The target was an AraC effector-binding domain-containing protein from Actinomycetes, possibly just one domain of it.

Target sequence: MSPMPAPYDAAEPATSCRITEAPEITTAVVVQHDFPMYDMPALMDGTFSHLAEALAAQGIRPIGPAFSLHHRAPVATADLEVGFPVDAPLTETLELPSDYEVIGSSIPGGRIAWISHIGAYGGLAEKWGAFTEQVGESDEQMTYPFWEFYVTEPHPDMNPATLRTDLFSLLEPRR

The starting design was a helical minibinder of 63 residues: MTLKELIEKYADNAAILYYMMIGYVIEIRILKDRADSPEDEEMIEELKELYEEAKKLVEELEQ

The predicted pose of the binder on its target:
């Protein structure tokens, strides 16, 4: 049971592209600019090993999955946010034991496209490709940011074929 | 550093290659939707080639 608003409350994965209006979502995130992609594993580990506990100390609780959000295509570097949707805005900066700083932010509201990937993370790029082609078949145009919800929390012992990752893209406003 | 040189730099790290591939397909979609110049068309073709190169490397790493 997720306190997330539609469409972020979907219990069933989306097997084909869905296009809808979505509300703005309050988040608490680590933000990085021009972040080296080689260091992404350290960023993810340093953030998610500590973030929920740091937020709980502030009386703030996650209301949805861990997510990443990208403001542009990552190449050598990325402009990204990683964190949680939260039940209350974070109004001060927190420092994690990993030395990353956490701030209040948001996932933008507006028209979005989304789809679910069921399977190992190695299949994400192919799913994004199919997803972008489905959006291309519509009158909608993808723009930034794009984001991923890691709906199933991964554990070393789990079967990766069961992982659910939801993929989202903001769409250009209708003309 | 060129996008091709970046793939070669990360050729032994499947996770990084996956993120780069995601970036490529999203950029291709955005460029296709806005493609108004020969430069955009050339970039689309370069990104497609880089995607296939990265995919091949990932498949080799995960055999």
């Amino acid at each position: 049971m997720s306190p997330m608003p539609a469409p972020y409350d979907a219990a069933e994965p989306a097997t084909s592209c869905r296009i809808t209006e979505a509300p703005e979502i309050t988040t608490a995130v680590v933000v990085q600019h021009d972040f080296p992609m080689y260091d992404m594993p350290a960023l993810m580990d340093g953030t998610f090993s500590h973030l929920a506990e740091a937020l709980a100390a502030q009386g703030i609780r996650p209301i949805g999955p861990a997510f990443s959000l990208h403001h542009r295509a990552p190449v050598a570097t990325a402009d990204l946010e990683v964190g949680f949707p939260v039940d209350a805005p974070l109004t001060e900066t927190l420092e994690l034991p990993s030395d990353y700083e956490v701030i209040g932010s948001s996932i933008p509201g507006g028209r979005i496209a989304w789809i679910s990937h069921i399977g190992a993370y190695g299949g994400l790029a192919e799913k994004w490709g199919a997803f972008t082609e489905q959006v291309g078949e519509s009158d909608e145009q993808m723009t930034y940011p794009f984001w991923e919800f890691y709906v199933t929390e991964p554990h070393p012992d789990m079967n990766p074929a069961t992982l659910r990752t939801d993929l989202f893209s903001l769409l250009e406003p209708r003309r | 550093m060129t996008l091709k040189e970046l793939i070669e730099k990360y050729a032994d790290n499947a996770a990084i290659l996956y993120y780069m591939m995601i970036g490529y397909v999203i950029e291709i979609r955005i460029l296709k939707d806005r493609a108004d110049s020969p430069e955009d068309e050339e970039m689309i073709e370069e990104l497609k080639e880089l995607y296939e190169e990265a995919k091949k490397l990932v498949e080799e790493l995960e055999q």

The site on the target ran along a helix from Gly122 to Gly136, with Trp128 near its middle, and took in the neighbouring stretch from Gln141 to Phe146. Met37, Tyr38 and the loop around Val75 completed it. The binder laid its second helix across this surface, with some support from its first. All structures and outcomes here were computed, and none was measured.

The first step was I26M. The binder's Ile26, in the second helix, had rested against the target's aromatic Trp128, Tyr144 and Phe146. The predicted effect on binding was a probable impairment, so the start remained the baseline. The variant could not be placed reliably on the target, leaving its contacts unknown. A long, flexible methionine may have fitted among the rings less well than a compact, branched isoleucine.

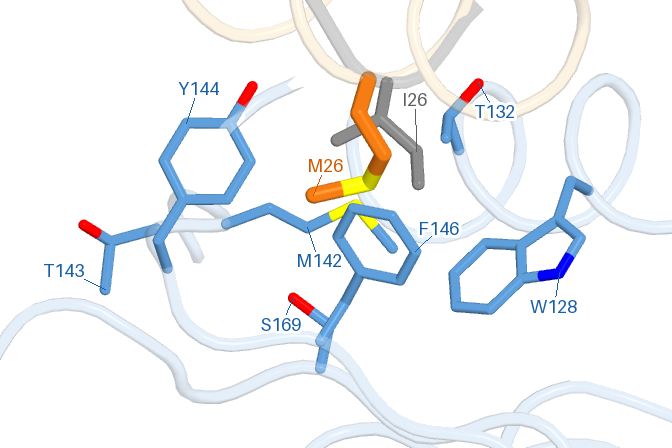
I26M near the target's Trp128, Tyr144 and Phe146, with the old side chain in gray, the new one in orange and target residues in blue. Only one of the repeated predictions is pictured each time, with dashes for its possible hydrogen bonds; a bond that most other predictions lack is treated as absent in the text.

Y51A shortened a tyrosine in the binder's third helix that only grazed the target's Ala125 and Glu126. Under this variant, interaction was predicted to be disfavoured, and the baseline stayed. No dependable binding geometry emerged. Such faint contacts hardly explained the loss, though a large side chain here may have helped support the binder's own fold.

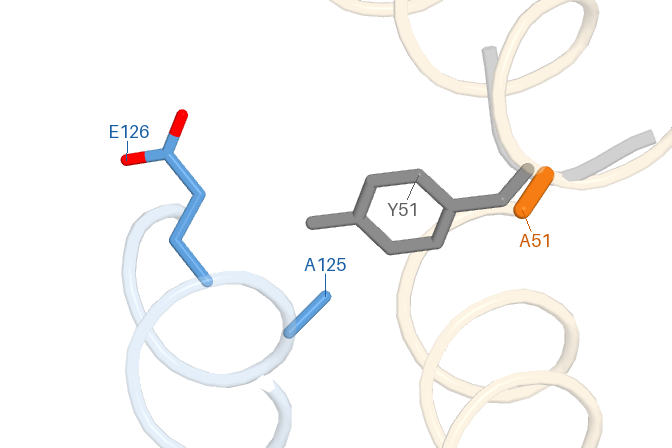
Y51A beside the target's Ala125 and Glu126.

I26T returned to the binder's isoleucine lying against the three aromatic rings. If I had to sum up its predicted binding in a word, it would be worse, and it was dropped. The modelled complex was too uncertain to read. Threonine is branched like isoleucine but smaller and polar, so it probably covered less of this hydrophobic patch.

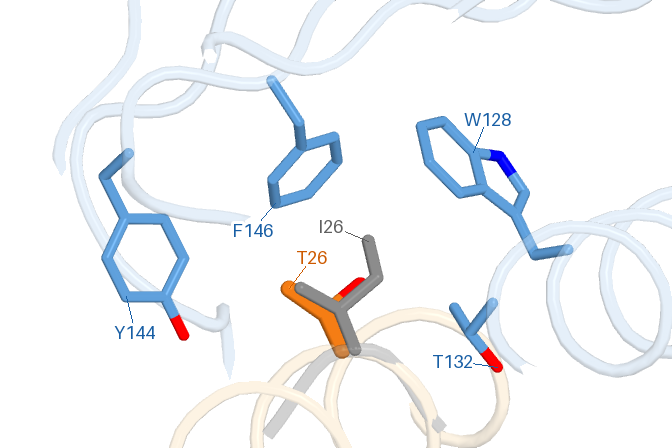
I26T, laid onto the baseline's pose, with the target's Trp128, Thr132, Tyr144 and Phe146.

Y19F+I26N changed that isoleucine again and took the hydroxyl off the binder's Tyr19, which lay against the target's Met37. The prediction for the pair was unfavorable, and neither mutation was kept. Again there was no trustworthy pose. Burying a polar amide at position 26 was a plausible cost, but the two effects could not be separated.

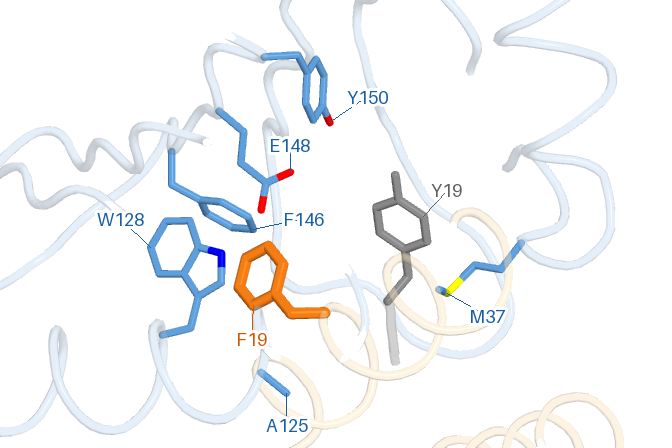
Y19F with the target's Met37, Trp128, Phe146 and Glu148.

Y51R put arginine in place of the binder's tyrosine that skimmed the target's Ala125 and Glu126. As a variant of the baseline, it was predicted to be about equally effective, and it was not adopted. Arg51 brushed the target's Ala125 and Gly129, while the binder's Val25 picked up the target's Thr132. Arginine's long side chain perhaps supplied bulk that alanine lacked.

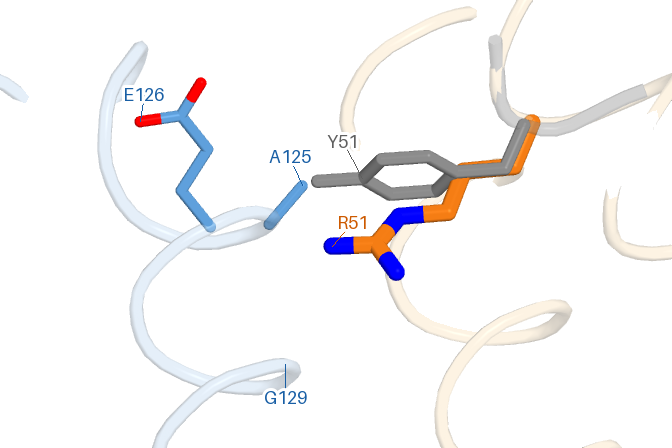
Y51R near the target's Ala125, Glu126 and Gly129.

Y10L replaced a tyrosine in the binder's first helix that leaned on the target's Tyr38. Compared with the baseline, it produced roughly equivalent predicted binding, so tyrosine stayed. Leu10 still met Tyr38, and the binder's Ile16 gained a contact with the target's Pro41. A hydrophobic side chain apparently sufficed here without a ring.

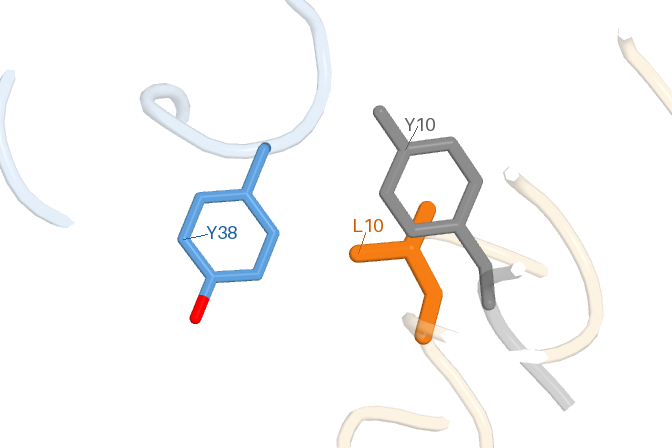
Y10L beside the target's Tyr38.

I22Y enlarged a residue in the middle of the binder's second helix, nestled against the target's Leu124, Ala125, Trp128 and Phe146. The computed verdict was a probable impairment, and isoleucine was retained. The variant's position on the target was unresolved. Tyrosine may have been too bulky for this enclosed spot, or its hydroxyl too costly to bury.

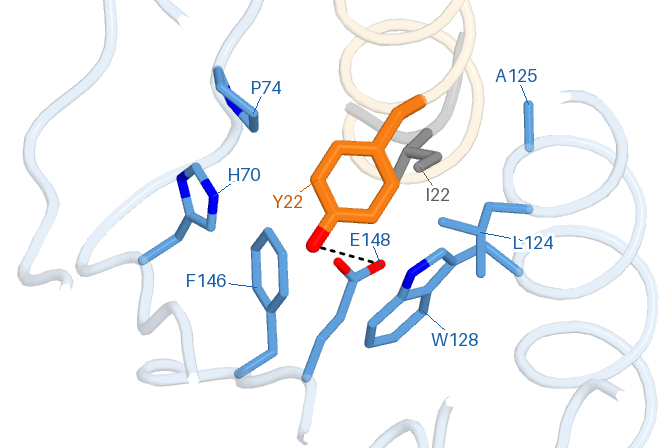
I22Y among the target's His70, Leu124, Ala125, Trp128 and Phe146.

L3G+R29L altered two binder helices. Leu3 had touched the target's Val75. Arg29 had lain along the target's Thr132, Gly136 and Met142, with a hydrogen bond to the Thr132 backbone and a salt bridge to Glu133. Interaction was expected to be disfavoured under this variant, which was set aside. No reliable contacts could be assigned. Leucine cannot make arginine's polar bonds, and glycine gives up packing and tends to loosen helices, so either could have contributed.

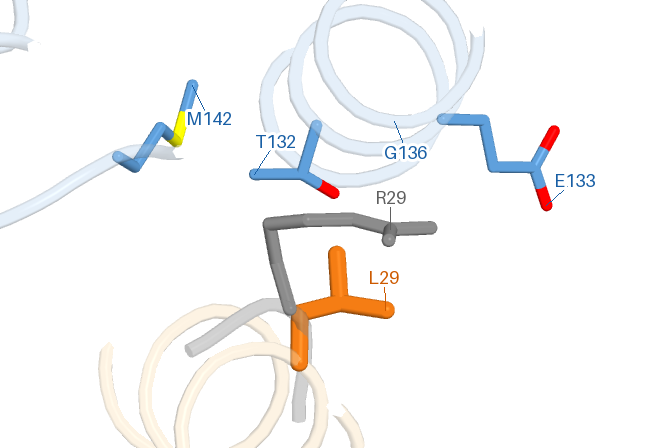
R29L with the target's Thr132, Glu133, Gly136 and Met142.

L3Q+I30F changed the binder's Leu3, on the target's Val75, and its second-helix Ile30, on the target's Met142, Thr143 and Tyr144. Summed up briefly, predicted binding was far better, and the pair became the baseline. Both new residues kept the old partners. The binder's Tyr24 now reached Val75, and its Arg34 formed a hydrogen bond to the Met142 backbone and a salt bridge with the target's Glu172, although its Ile22 lost the target's Phe146. The broad phenyl ring may have seated this end of the helix better, but this step alone could not divide the credit.

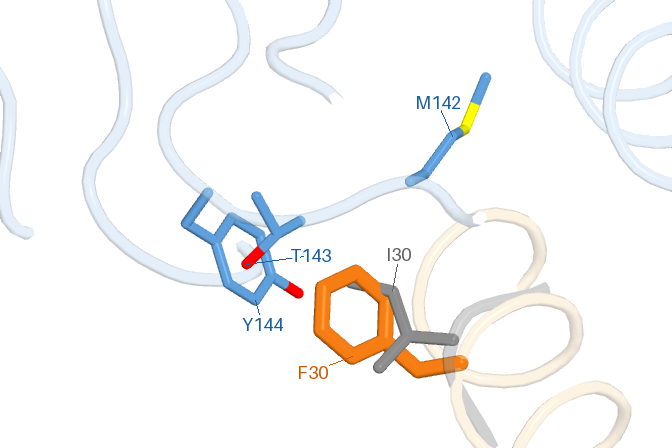
I30F against the target's Met142, Thr143 and Tyr144.

Y19W enlarged the binder's Tyr19, which now touched the target's Met37 and Met40. The prediction showed essentially no effect, and the baseline stood. Tryptophan kept both methionines, while the binder's Ile16 lost Met37. Flexible methionines could presumably adapt to either ring.

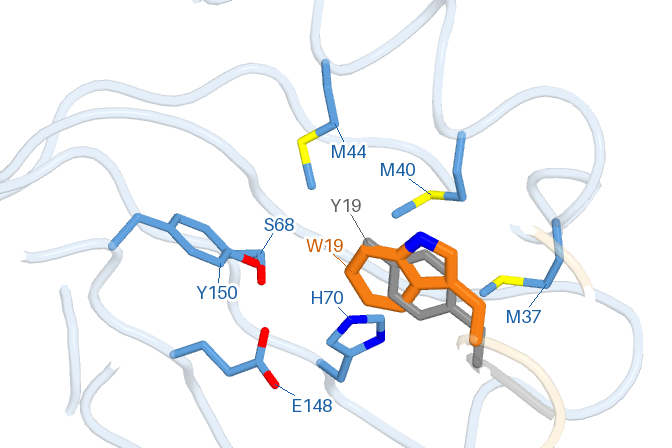
Y19W near the target's Met37, Met40 and His70.

Y18E put an acid early in the binder's second helix, where tyrosine had rested on the target's Gly122. This variant was predicted to be a far stronger binder and became the baseline. Glu18 still contacted Gly122, and farther along, the binder's Asp33 gained a salt bridge with the target's Arg174. A negative charge may have suited Gly122's place near the start of a helix, where backbone amides are often exposed, but the local contacts did not explain so large a gain.

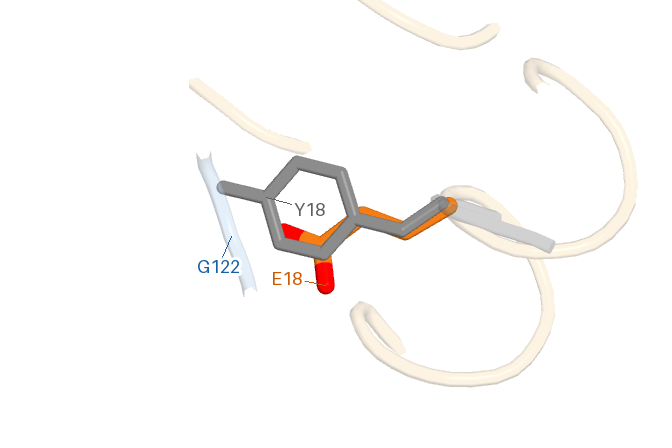
Y18E beside the target's Gly122.

E18A+F30Y altered the binder's Glu18, on the target's Gly122, and its Phe30, on the target's Met142 through Tyr144. Compared with the baseline, the pair produced looser predicted binding and was discarded. Ala18 only skimmed the target's Ala125, and Tyr30 kept just Tyr144. The binder's Asp33 lost its salt bridge while gaining a backbone hydrogen bond to the target's Gln141. Both mutated positions gave up packing, so either might have been responsible.

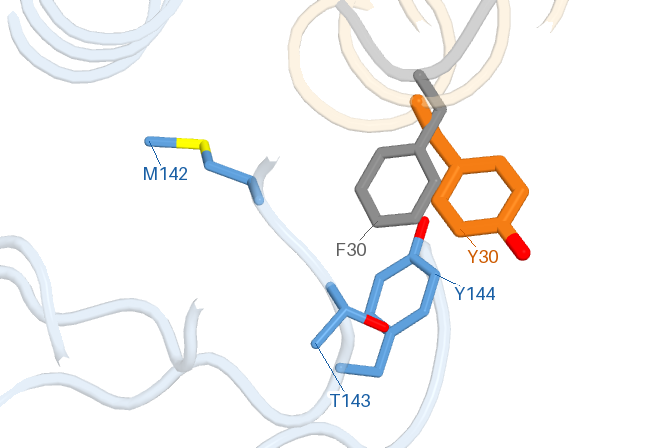
F30Y with the target's Met142, Thr143 and Tyr144.

D33Q+R34Y removed two charges at the end of the binder's second helix. Asp33 had touched the target's Gln141 and paired with Arg174, while Arg34 had bonded to the target's Met142 backbone and Glu172. The modelled result was a probable impairment, so both charges stayed. Gln33 contacted Gln141 and Met142 and took over the backbone hydrogen bond, but Tyr34 made only glancing contacts. Losing the salt bridges likely outweighed that compensation.

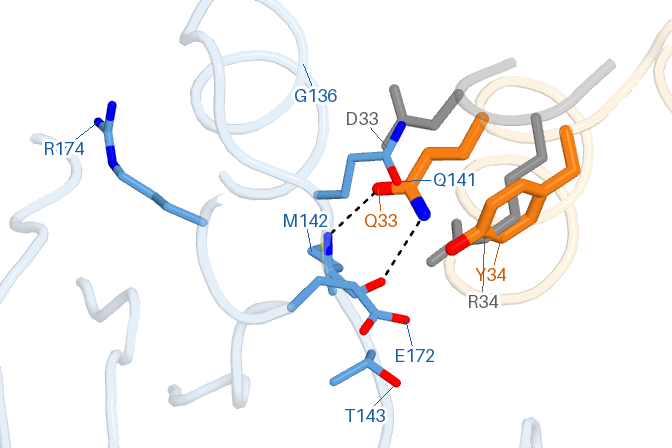
D33Q+R34Y near the target's Gln141, Met142, Glu172 and Arg174.

D33L changed only the binder's aspartate, the partner of the target's Gln141 and Arg174. Under this variant, interaction was predicted to be strongly disfavoured, and the baseline held. Leu33 scarcely reached the target's Met142. The binder's Glu27 gained the target's Val75, but its Leu6, Ile16 and Arg29 lost their respective links to the target's Ala76, Met37 and Glu133. Such scattered losses suggested that Asp33 had helped position the whole binder.

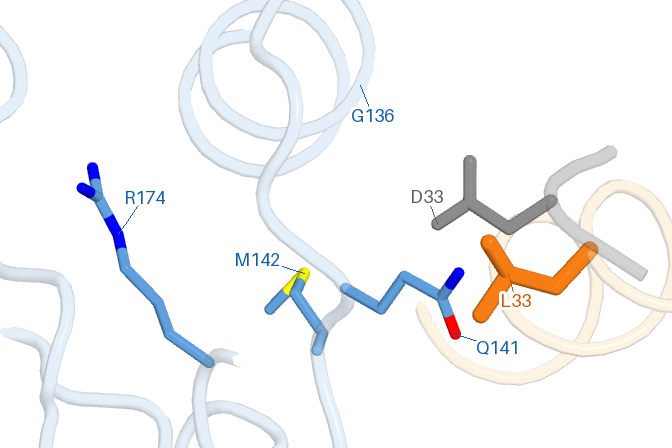
D33L with the target's Gln141, Met142 and Arg174.

E27K reversed a charge in the binder's second helix, where Glu27 now lay against the target's Ala73. In a word, the prediction was neutral, and glutamate stayed. Lys27 touched Ala73 too, suggesting that this contact depended on the side chain's carbon stem more than its charge.

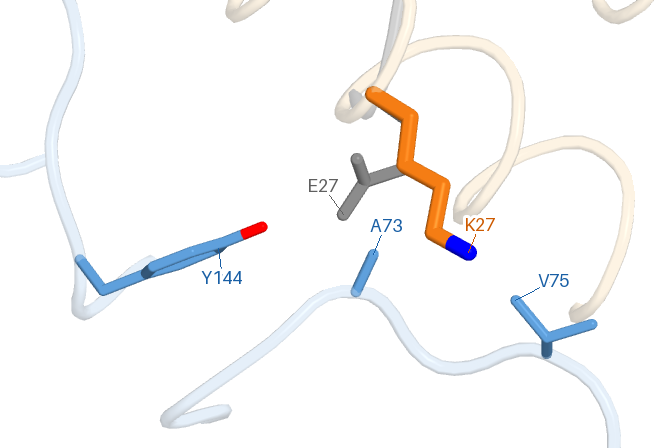
E27K near the target's Ala73, Val75 and Tyr144.

Q3L restored leucine in the binder's first helix, where Gln3 by now only brushed the target's Val75. The predicted effect was favorable, and the mutation was kept. Leu3 settled against the target's Val75 and Ala76. The binder's Tyr10 gained the target's Met37 and its Tyr19 formed a hydrogen bond to the target's His70, while its Glu27 left Ala73. Leucine probably suited this nonpolar loop better, which also pointed to I30F as the source of the earlier gain from L3Q+I30F.

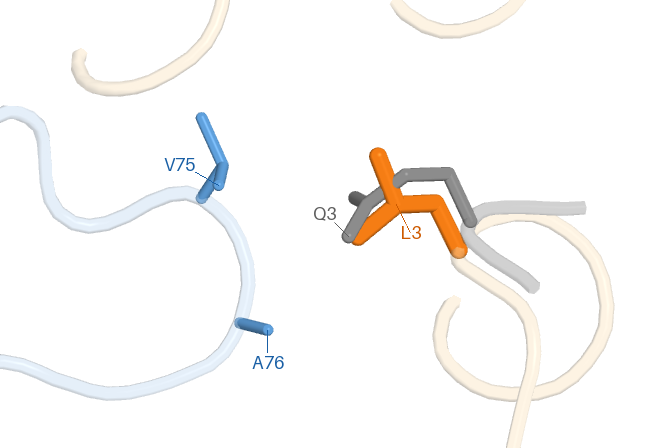
Q3L beside the target's Val75 and Ala76.

That design was the best overall. It differed from the start by Y18E+I30F and was predicted to bind far better.

Final sequence: MTLKELIEKYADNAAILEYMMIGYVIEIRFLKDRADSPEDEEMIEELKELYEEAKKLVEELEQ

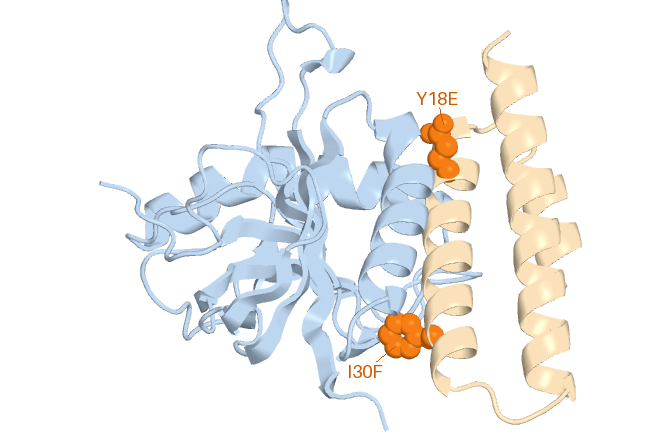
The final complex, with the target in pale blue, the binder in pale orange and the side chains that differ from the start as orange spheres.

Against this target, the predictions favored a binder helix with a hydrophobic middle and charged residues toward its ends. Isoleucines at binder positions 22 and 26 suited the patch around the target's Trp128, and phenylalanine at 30 suited Met142 through Tyr144. Glutamate was preferred to tyrosine at 18. The binder's Asp33 paired with the target's Arg174, its Arg34 with Glu172, and its Arg29 and Lys32 with Glu133, though of these only Asp33 was tested alone. Leucine at binder position 3 covered the target's Val75 loop.

There was latitude for leucine at binder position 10, tryptophan at 19, lysine at 27 and arginine at 51. The predictions argued against tyrosine at 22, methionine or polar residues at 26, glutamine at 3, alanine at 51 and, most strongly, leucine in place of the acid at 33.